Editing an antibody Fv against peptidase M23

The target is a peptidase M23 from Micromonosporaceae, possibly a single domain of it: MAPTERQLAAGIADVLKRTPGSRQIGPAEIELAPGLIMQLPPANGGARVAEADPPCPSLYMCAYAHRQYTNPSLNFTVCGREWNLGNYAYPGGGVWNDKISSINNNQSSGTWSYFYDHVGNNNWDRILSVAAGTRRANLALDAAESGGGNANDRIDGVHVCGPVPSPWKPNWP

The starting binder is an antibody Fv with heavy and light variable domains: VH: QVQLQQSGTELKKPGASVKISCKATGYNFTSYLTEWIKQRPGHGLEWIGEISARFGVTNYNENFKGKATFTANTSSNTVYMQLSSLTSEDSAVYYCARRREPHPIDYWGQGTLVTVSA VL: DIVMTQSQKFMSTSVGDRVSVTCKASQNVGLQVAWYQEKPGQSPKTLIYSASKRASGVPDRFTGSASGTDFTLTITNVQSEDLAEYFCQQYSYDPHTFGGGTKLEIK

Computed backbone of the complex, before any changes:
Amino acid sequence: MAPTERQLAAGIADVLKRTPGSRQIGPAEIELAPGLIMQLPPANGGARVAEADPPCPSLYMCAYAHRQYTNPSLNFTVCGREWNLGNYAYPGGGVWNDKISSINNNQSSGTWSYFYDHVGNNNWDRILSVAAGTRRANLALDAAESGGGNANDRIDGVHVCGPVPSPWKPNWP
Amino acid sequence: QVQLQQSGTELKKPGASVKISCKATGYNFTSYLTEWIKQRPGHGLEWIGEISARFGVTNYNENFKGKATFTANTSSNTVYMQLSSLTSEDSAVYYCARRREPHPIDYWGQGTLVTVSA
Amino acid sequence: DIVMTQSQKFMSTSVGDRVSVTCKASQNVGLQVAWYQEKPGQSPKTLIYSASKRASGVPDRFTGSASGTDFTLTITNVQSEDLAEYFCQQYSYDPHTFGGGTKLEIK
Repeated sequence: MAPTERQLAAGIADVLKRTPGSRQIGPAEIELAPGLIMQLPPANGGARVAEADPPCPSLYMCAYAHRQYTNPSLNFTVCGREWNLGNYAYPGGGVWNDKISSINNNQSSGTWSYFYDHVGNNNWDRILSVAAGTRRANLALDAAESGGGNANDRIDGVHVCGPVPSPWKPNWP
Repeated sequence: QVQLQQSGTELKKPGASVKISCKATGYNFTSYLTEWIKQRPGHGLEWIGEISARFGVTNYNENFKGKATFTANTSSNTVYMQLSSLTSEDSAVYYCARRREPHPIDYWGQGTLVTVSA
Repeated sequence: DIVMTQSQKFMSTSVGDRVSVTCKASQNVGLQVAWYQEKPGQSPKTLIYSASKRASGVPDRFTGSASGTDFTLTITNVQSEDLAEYFCQQYSYDPHTFGGGTKLEIK
């Protein structure tokens, strides 16, 4: 459902308040950290569907809260970085852990992005690998690479453009 | 060798239902999605939807919600599609096929002709 | 729904020729486009996936290419067995949608 302008403004204000150092960079866009942009659904919605023909800008890797590349999304703008989704506010409450339902990897050809489920004690199981140039419209259709089940609503960590061992022990908090 | 074997030709009256089977052999059935495709003469191919037997997930083209229902029997490696409330518009060849993310269909069944006439 | 348009419903060619079958998506689908071959009396067979990658066992005279939302299947050195109908499909968005088909006749 497309938000009203009031609902969008409230969602932006909430994320900015809960994410020190973040800043609004567009009508429905927040830079959460260097290299990470959150895209919210635009207000009064359906008029922008045609203008969103590429759901992910060139050289970005985009992860969406809803199936079919549907915002809100986390758009990773740089290659070679590791991200703990638990560090970032989700619009309306909570954090980005366990929210991702679709992916569009529009990063550099020949690269891969990796997605992890946190299984405790700083142990992270790689549950999904997505090559640049490919998309996953519904992660409920993707078998998890480890730990059984599908990949939907389980992603807690992301490594853009990099192979990592499984289990992954990242250097972030 | 990969094979999808569909049940045979069906002749039905309007208002009836039909259930088409698609038996998978030569591959790990639970590692693939099963697709269903409708082909009417002169109308090309139309995606009906897909089922993951492993995860119990179905995904229907909105145009076929209420018309088509997918089920699976994992012990027999068979997927079924039921078409309800048949009309002449449902007369077609129906294919099952398989795919796995992020790939499209790689193998097709032989097709099942359904004819609906009064 | 994403419309896949094959503007040429029929094409006629001769053995040894080069022919291109075109397909246009109504919006960006990335590279998640496939091409299928349906010979008379046979079920469809997958020729191309990911816009340009050949499926196993497909001769190298079949090539796929993409430019934005324009997709092309090119057949070089056409053979008599290439008599078929050719369909494009996008599989990026639900519902997955097919082009209307292009029938290739061999003189």

The site comprises helical A140 and L141, strand residues G133, R135 and R136, and loop residues including Q68, Y69, D142, A143, G149 and N150. Target residues have no prefix, while binder residues take H: or L: and are numbered sequentially along each chain. All structures and outcomes here are computed, not measured. Each variant is built on and compared with the incumbent, the best design so far.

1. If the variant with H:S52->F and H:E101->N were made, would it lose grip on the target? No, its grip is predicted to tighten, and it becomes the incumbent. H:S52 has no stable contact, whereas the phenylalanine lies against L141 and D142. H:E101 holds a negative charge beside the acidic D142, while the neutral asparagine rests against R136. Covering a hydrophobic side chain and relieving repulsion are both plausible gains, though their shares cannot be separated.

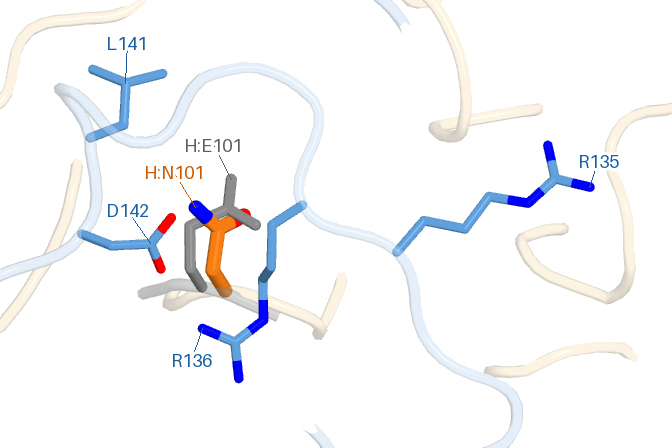
H:E101->N is shown with the old side chain gray, the new one orange, and target residues R135, R136, L141 and D142 blue. Each close-up shows one of several predicted models, with close polar atoms joined by dashes; the text follows the consensus of the predictions, so the two can differ.

2. Good or bad for binding: H:R54->K, H:R100->K and H:I105->P? Good, by prediction, and all three are carried forward. H:R54 only grazes A143, and its replacement has no lasting contact. The other two positions make no stable target contact before or after. Elsewhere, H:V57 comes away from L141 and H:P102 from T134. The contacts do not explain the improvement.

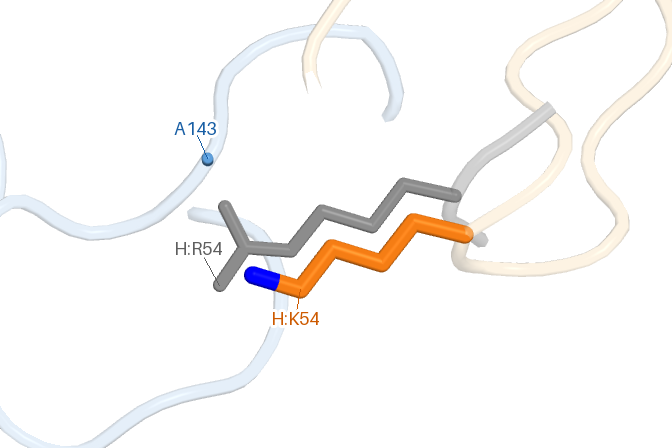
H:R54->K is shown with target residue A143.

3. True or false: the variant with H:E50->Q and H:F55->Y binds less tightly than the incumbent. True, it is predicted to bind less tightly, so the incumbent stays. Either residue at H:50 just brushes L141. H:F55 sits against A143, G149 and N150, but tyrosine keeps only G149, hydrogen-bonding to its backbone. New contacts elsewhere, including a bond from H:N101 to the backbone of L141, do not rescue the variant. The patch may prefer a ring without a hydroxyl, although H:E50->Q could also be responsible.

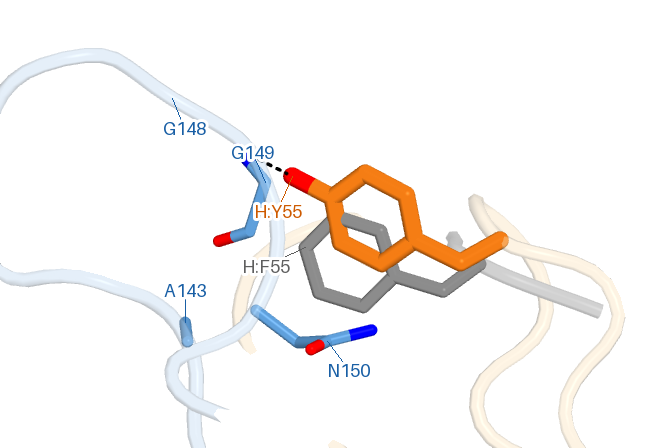
H:F55->Y is shown with target residues A143, G148, G149 and N150.

4. Taken together, do H:F52->V, L:N28->Q and L:Y93->F help, hurt or make no difference? They hurt predicted binding and are dropped. Valine at H:52 still meets L141 but no longer reaches D142. The longer amide at L:28 lies against D53 instead of hydrogen-bonding to R135, and L:F93 keeps Y69 but loses P54. Each edit gives up a contact, so any of them may contribute.

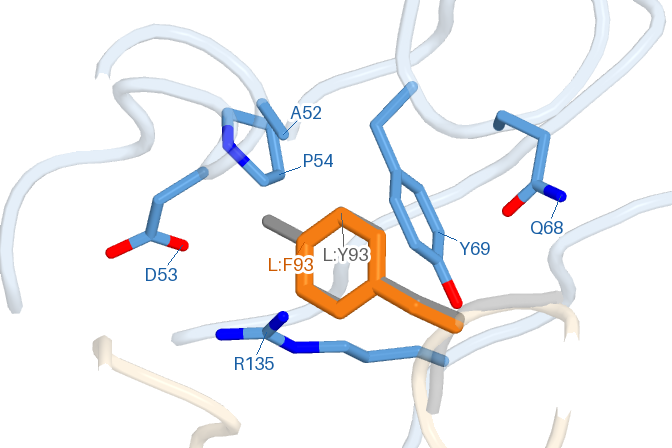
L:Y93->F is shown with target residues including P54, Q68, Y69 and R135.

5. Would you estimate that H:L33->R, H:F52->W and L:Y93->D improve, impair or maintain binding? They likely impair it greatly, and the incumbent stands. The variant cannot be placed reliably on the target, so only the old contacts offer clues. H:L33 and H:F52 both lean on L141, and L:Y93 on P54 and Y69. Charged side chains probably suit these largely nonpolar contacts poorly, and tryptophan may be too bulky.

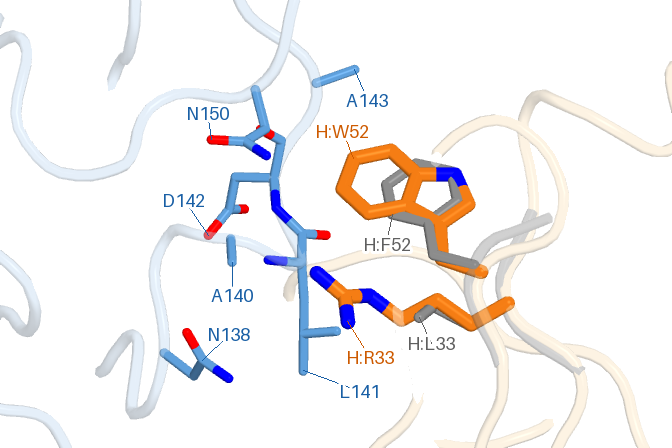
H:F52->W and H:L33->R are laid onto the earlier design's pose, with target residues including A140, L141 and D142.

6. May I ask whether H:F55->Y, L:N28->H and L:G30->R are bad news for binding? Yes, the prediction is very bad news, and none is kept. No trustworthy arrangement of the complex emerges. In the incumbent, H:F55 covers A143, G149 and N150, L:N28 bonds to R135, and L:G30 skims that same arginine. A second arginine here could crowd and repel R135, but the other edits also disturb existing contacts.

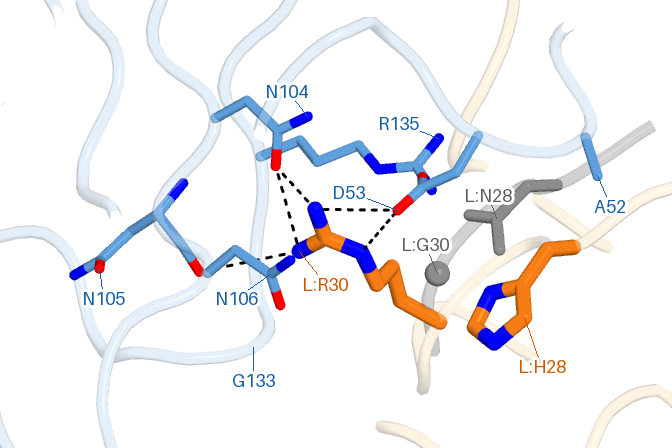
L:G30->R and L:N28->H are shown with target residues including D53, G133 and R135.

7. If H:E50->Q, H:F55->L and L:D94->K were made, would the binder lose grip? Yes, its modelled grip loosens sharply, so the edits are discarded. The variant's position on the target is uncertain. Beforehand, L:D94 nestles against Q68 with both backbone and side-chain hydrogen bonds, an arrangement that a long, positive lysine is unlikely to reproduce. Leucine also lacks the flat face that H:F55 offers to A143, G149 and N150, while H:E50 has only a glancing contact with L141 to lose.

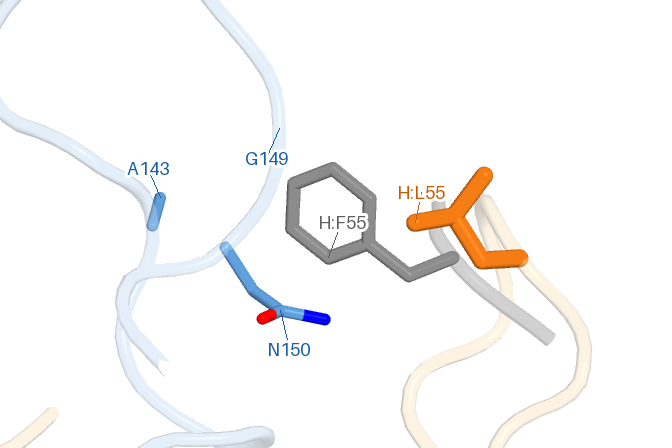
H:F55->L is laid onto the earlier design's pose, with target residues A143, G149 and N150.

8. Good or bad for binding: H:P102->L and L:G30->Y? Very bad, as computed, and the incumbent is unchanged. H:P102 rests on R136 and L:G30 lightly touches R135, but their replacements yield no dependable model of the complex. Losing proline may loosen the CDR-H3 loop, and there may be no room for tyrosine where glycine sits.

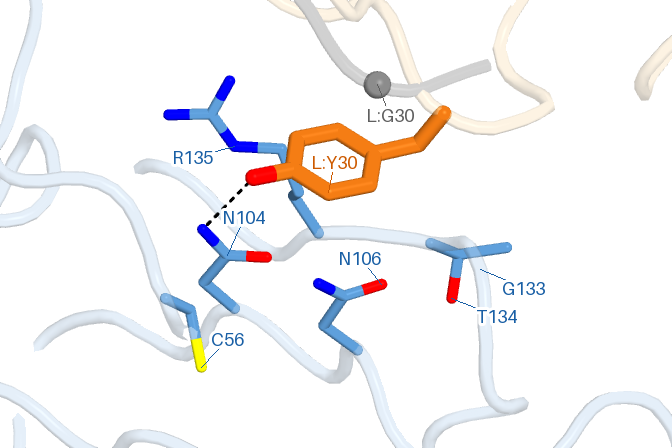
L:G30->Y is shown with target residues including G133, T134 and R135.

9. True or false: the variant with H:H103->L, L:L31->N and L:Q32->D binds less tightly than the incumbent. False; it is predicted to bind more tightly and becomes the incumbent. Neither residue at H:103 has a stable target contact, and both at L:31 merely graze G133. L:Q32 lies against R135 and bonds to its backbone, whereas the aspartate hardly meets it. H:F52 and H:N101 also lose packing against D142. A negative charge near R135 might help, but the contacts themselves do not account for the gain.

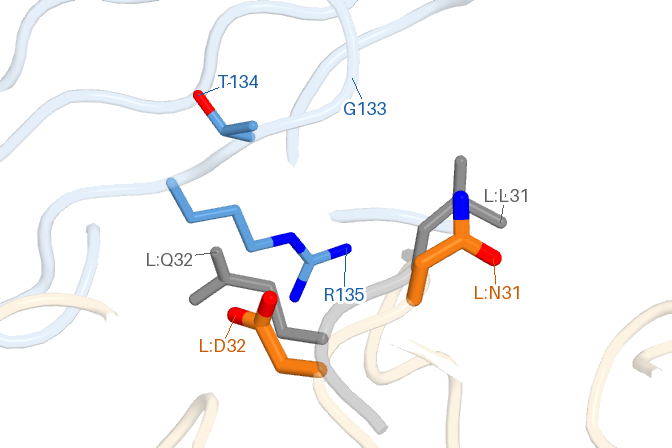
L:Q32->D and L:L31->N are shown with target residues G133, T134 and R135.

10. How would you rate H:N101->R with L:H96->Y: helpful, harmful or neutral? The pair is predicted to be very harmful and is left behind. No convincing binding position is found. In the incumbent, H:N101 touches L141 and hydrogen-bonds to D142, while L:H96 has no regular target partner. Arginine might seem a match for D142, but its length and the nearby positive R136 may work against it. An indirect effect of the tyrosine is also possible.

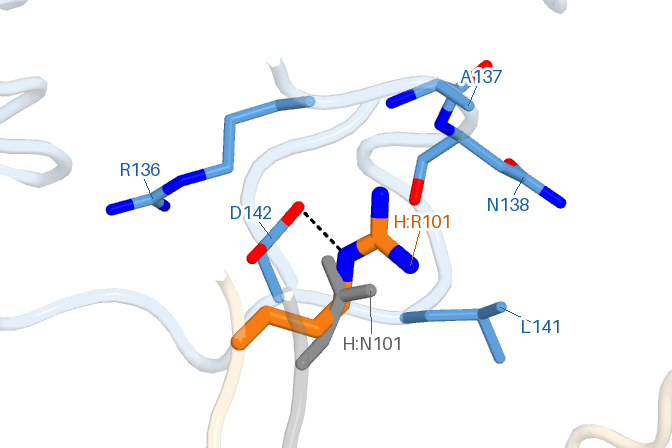
H:N101->R is shown with target residues including R136, L141 and D142.

11. Would you expect H:R99->H, L:N28->F and L:D94->N to improve, impair or maintain binding? They likely impair it severely, so the incumbent remains. The new contacts are too uncertain to read. Phenylalanine cannot supply the side-chain hydrogen bond that L:N28 makes to R135, and asparagine at L:94, though similar in size to aspartate, may bond differently with Q68. H:R99 only brushes L141, but it could help shape its loop.

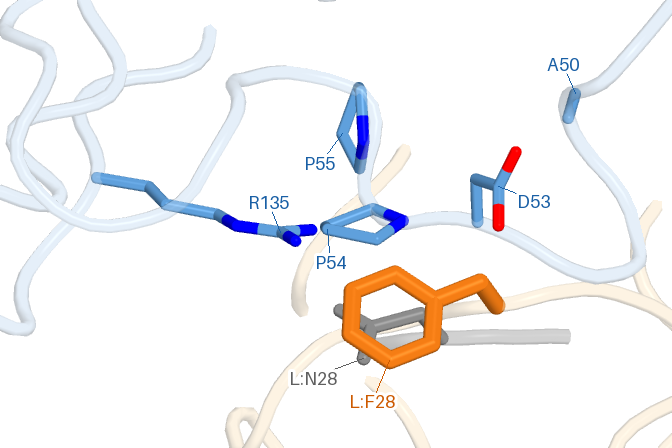
L:N28->F is shown with target residues including D53, P54, P55 and R135.

12. If you don't mind my asking, are H:N28->T and H:G56->D bad news for binding? No, they are predicted to be neither good nor bad, and the incumbent is retained. Neither position engages the target steadily before or after, which fits the roughly equal outcome.

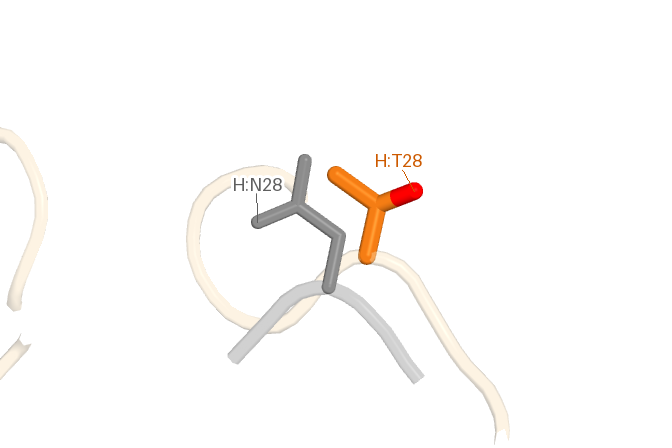
H:N28->T is shown, with no target residue close enough to be drawn.

13. If the variant with H:F52->S, H:P102->A and L:G30->N were made, would it lose grip? Yes, its grip is expected to loosen greatly, and it is set aside. Serine scarcely reaches L141 and alanine only skims R135 and R136, where H:F52 and H:P102 pack against L141 and R136 respectively. L:N30 gains packing and a backbone hydrogen bond with R135, and L:D32 forms a salt bridge to it. However, L:N28 loses its bond to R135, L:S92 its backbone bond to Y69, and H:V57 its contact with A140. The losses apparently outweigh the new polar contacts.

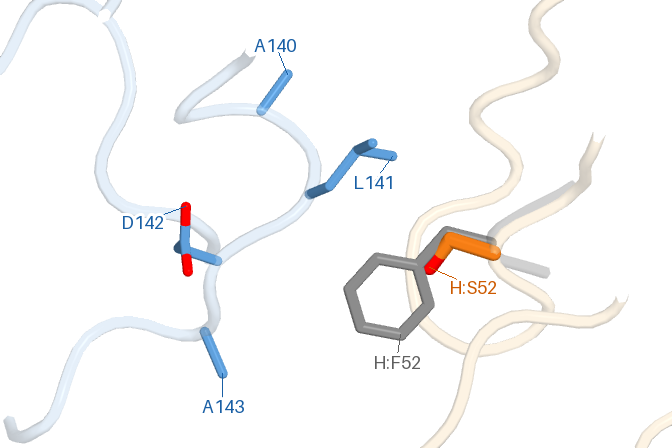
H:F52->S is shown with target residues A140, L141, D142 and A143.

14. Good or bad for binding: H:V57->M, H:N59->L and H:P102->D? Very bad in the prediction, and the edits are not adopted. The variant settles into no reliable position. In the incumbent, H:V57 fits against A140 and L141, H:N59 grazes R67, N138 and L141, and H:P102 lies on R136. Aspartate might attract R136, yet every variant that replaces this proline fares far worse. That suggests its rigid ring matters, although other edits always accompany its loss.

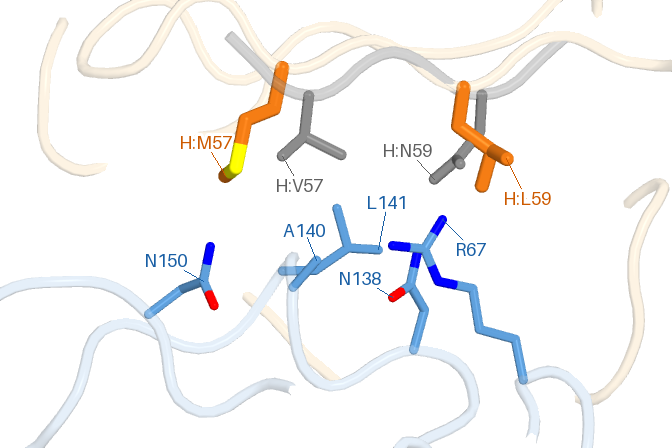
H:V57->M and H:N59->L are laid onto the earlier design's pose, with target residues including R67, N138, A140 and L141.

The best design is variant 9, predicted to bind far better than the start and modelled with a confident interface. It carries H:S52->F, H:R54->K, H:R100->K, H:E101->N, H:H103->L, H:I105->P, L:L31->N and L:Q32->D.

Its sequence is: VH: QVQLQQSGTELKKPGASVKISCKATGYNFTSYLTEWIKQRPGHGLEWIGEIFAKFGVTNYNENFKGKATFTANTSSNTVYMQLSSLTSEDSAVYYCARRKNPLPPDYWGQGTLVTVSA VL: DIVMTQSQKFMSTSVGDRVSVTCKASQNVGNDVAWYQEKPGQSPKTLIYSASKRASGVPDRFTGSASGTDFTLTITNVQSEDLAEYFCQQYSYDPHTFGGGTKLEIK

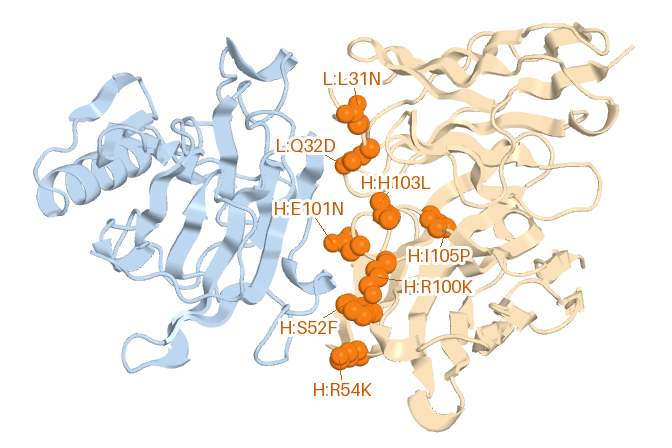
The whole final complex is shown with the target pale blue, the binder pale orange and the side chains that differ from the start as orange spheres.

On the heavy chain, the predictions favor a hydrophobic cluster of H:L33, H:F52 and H:V57 around L141, with the plain aromatic ring of H:F55 over A143, G149 and N150. They also favor a small neutral amide at H:101 bonding to D142, and proline at H:102 against R136. On the light chain, they favor short hydrogen-bonding side chains, with L:N28 and L:S92 meeting R135 and L:D94 meeting Q68, alongside the aromatic L:Y93 on Y69.

Because the edits come in groups, advice on any single position is an inference. With that limit, the predictions argue against shrinking H:F52, replacing H:F55 or H:P102, placing a charge at H:33, H:101 or L:93, enlarging L:G30, and altering the bonding groups of L:N28 and L:D94.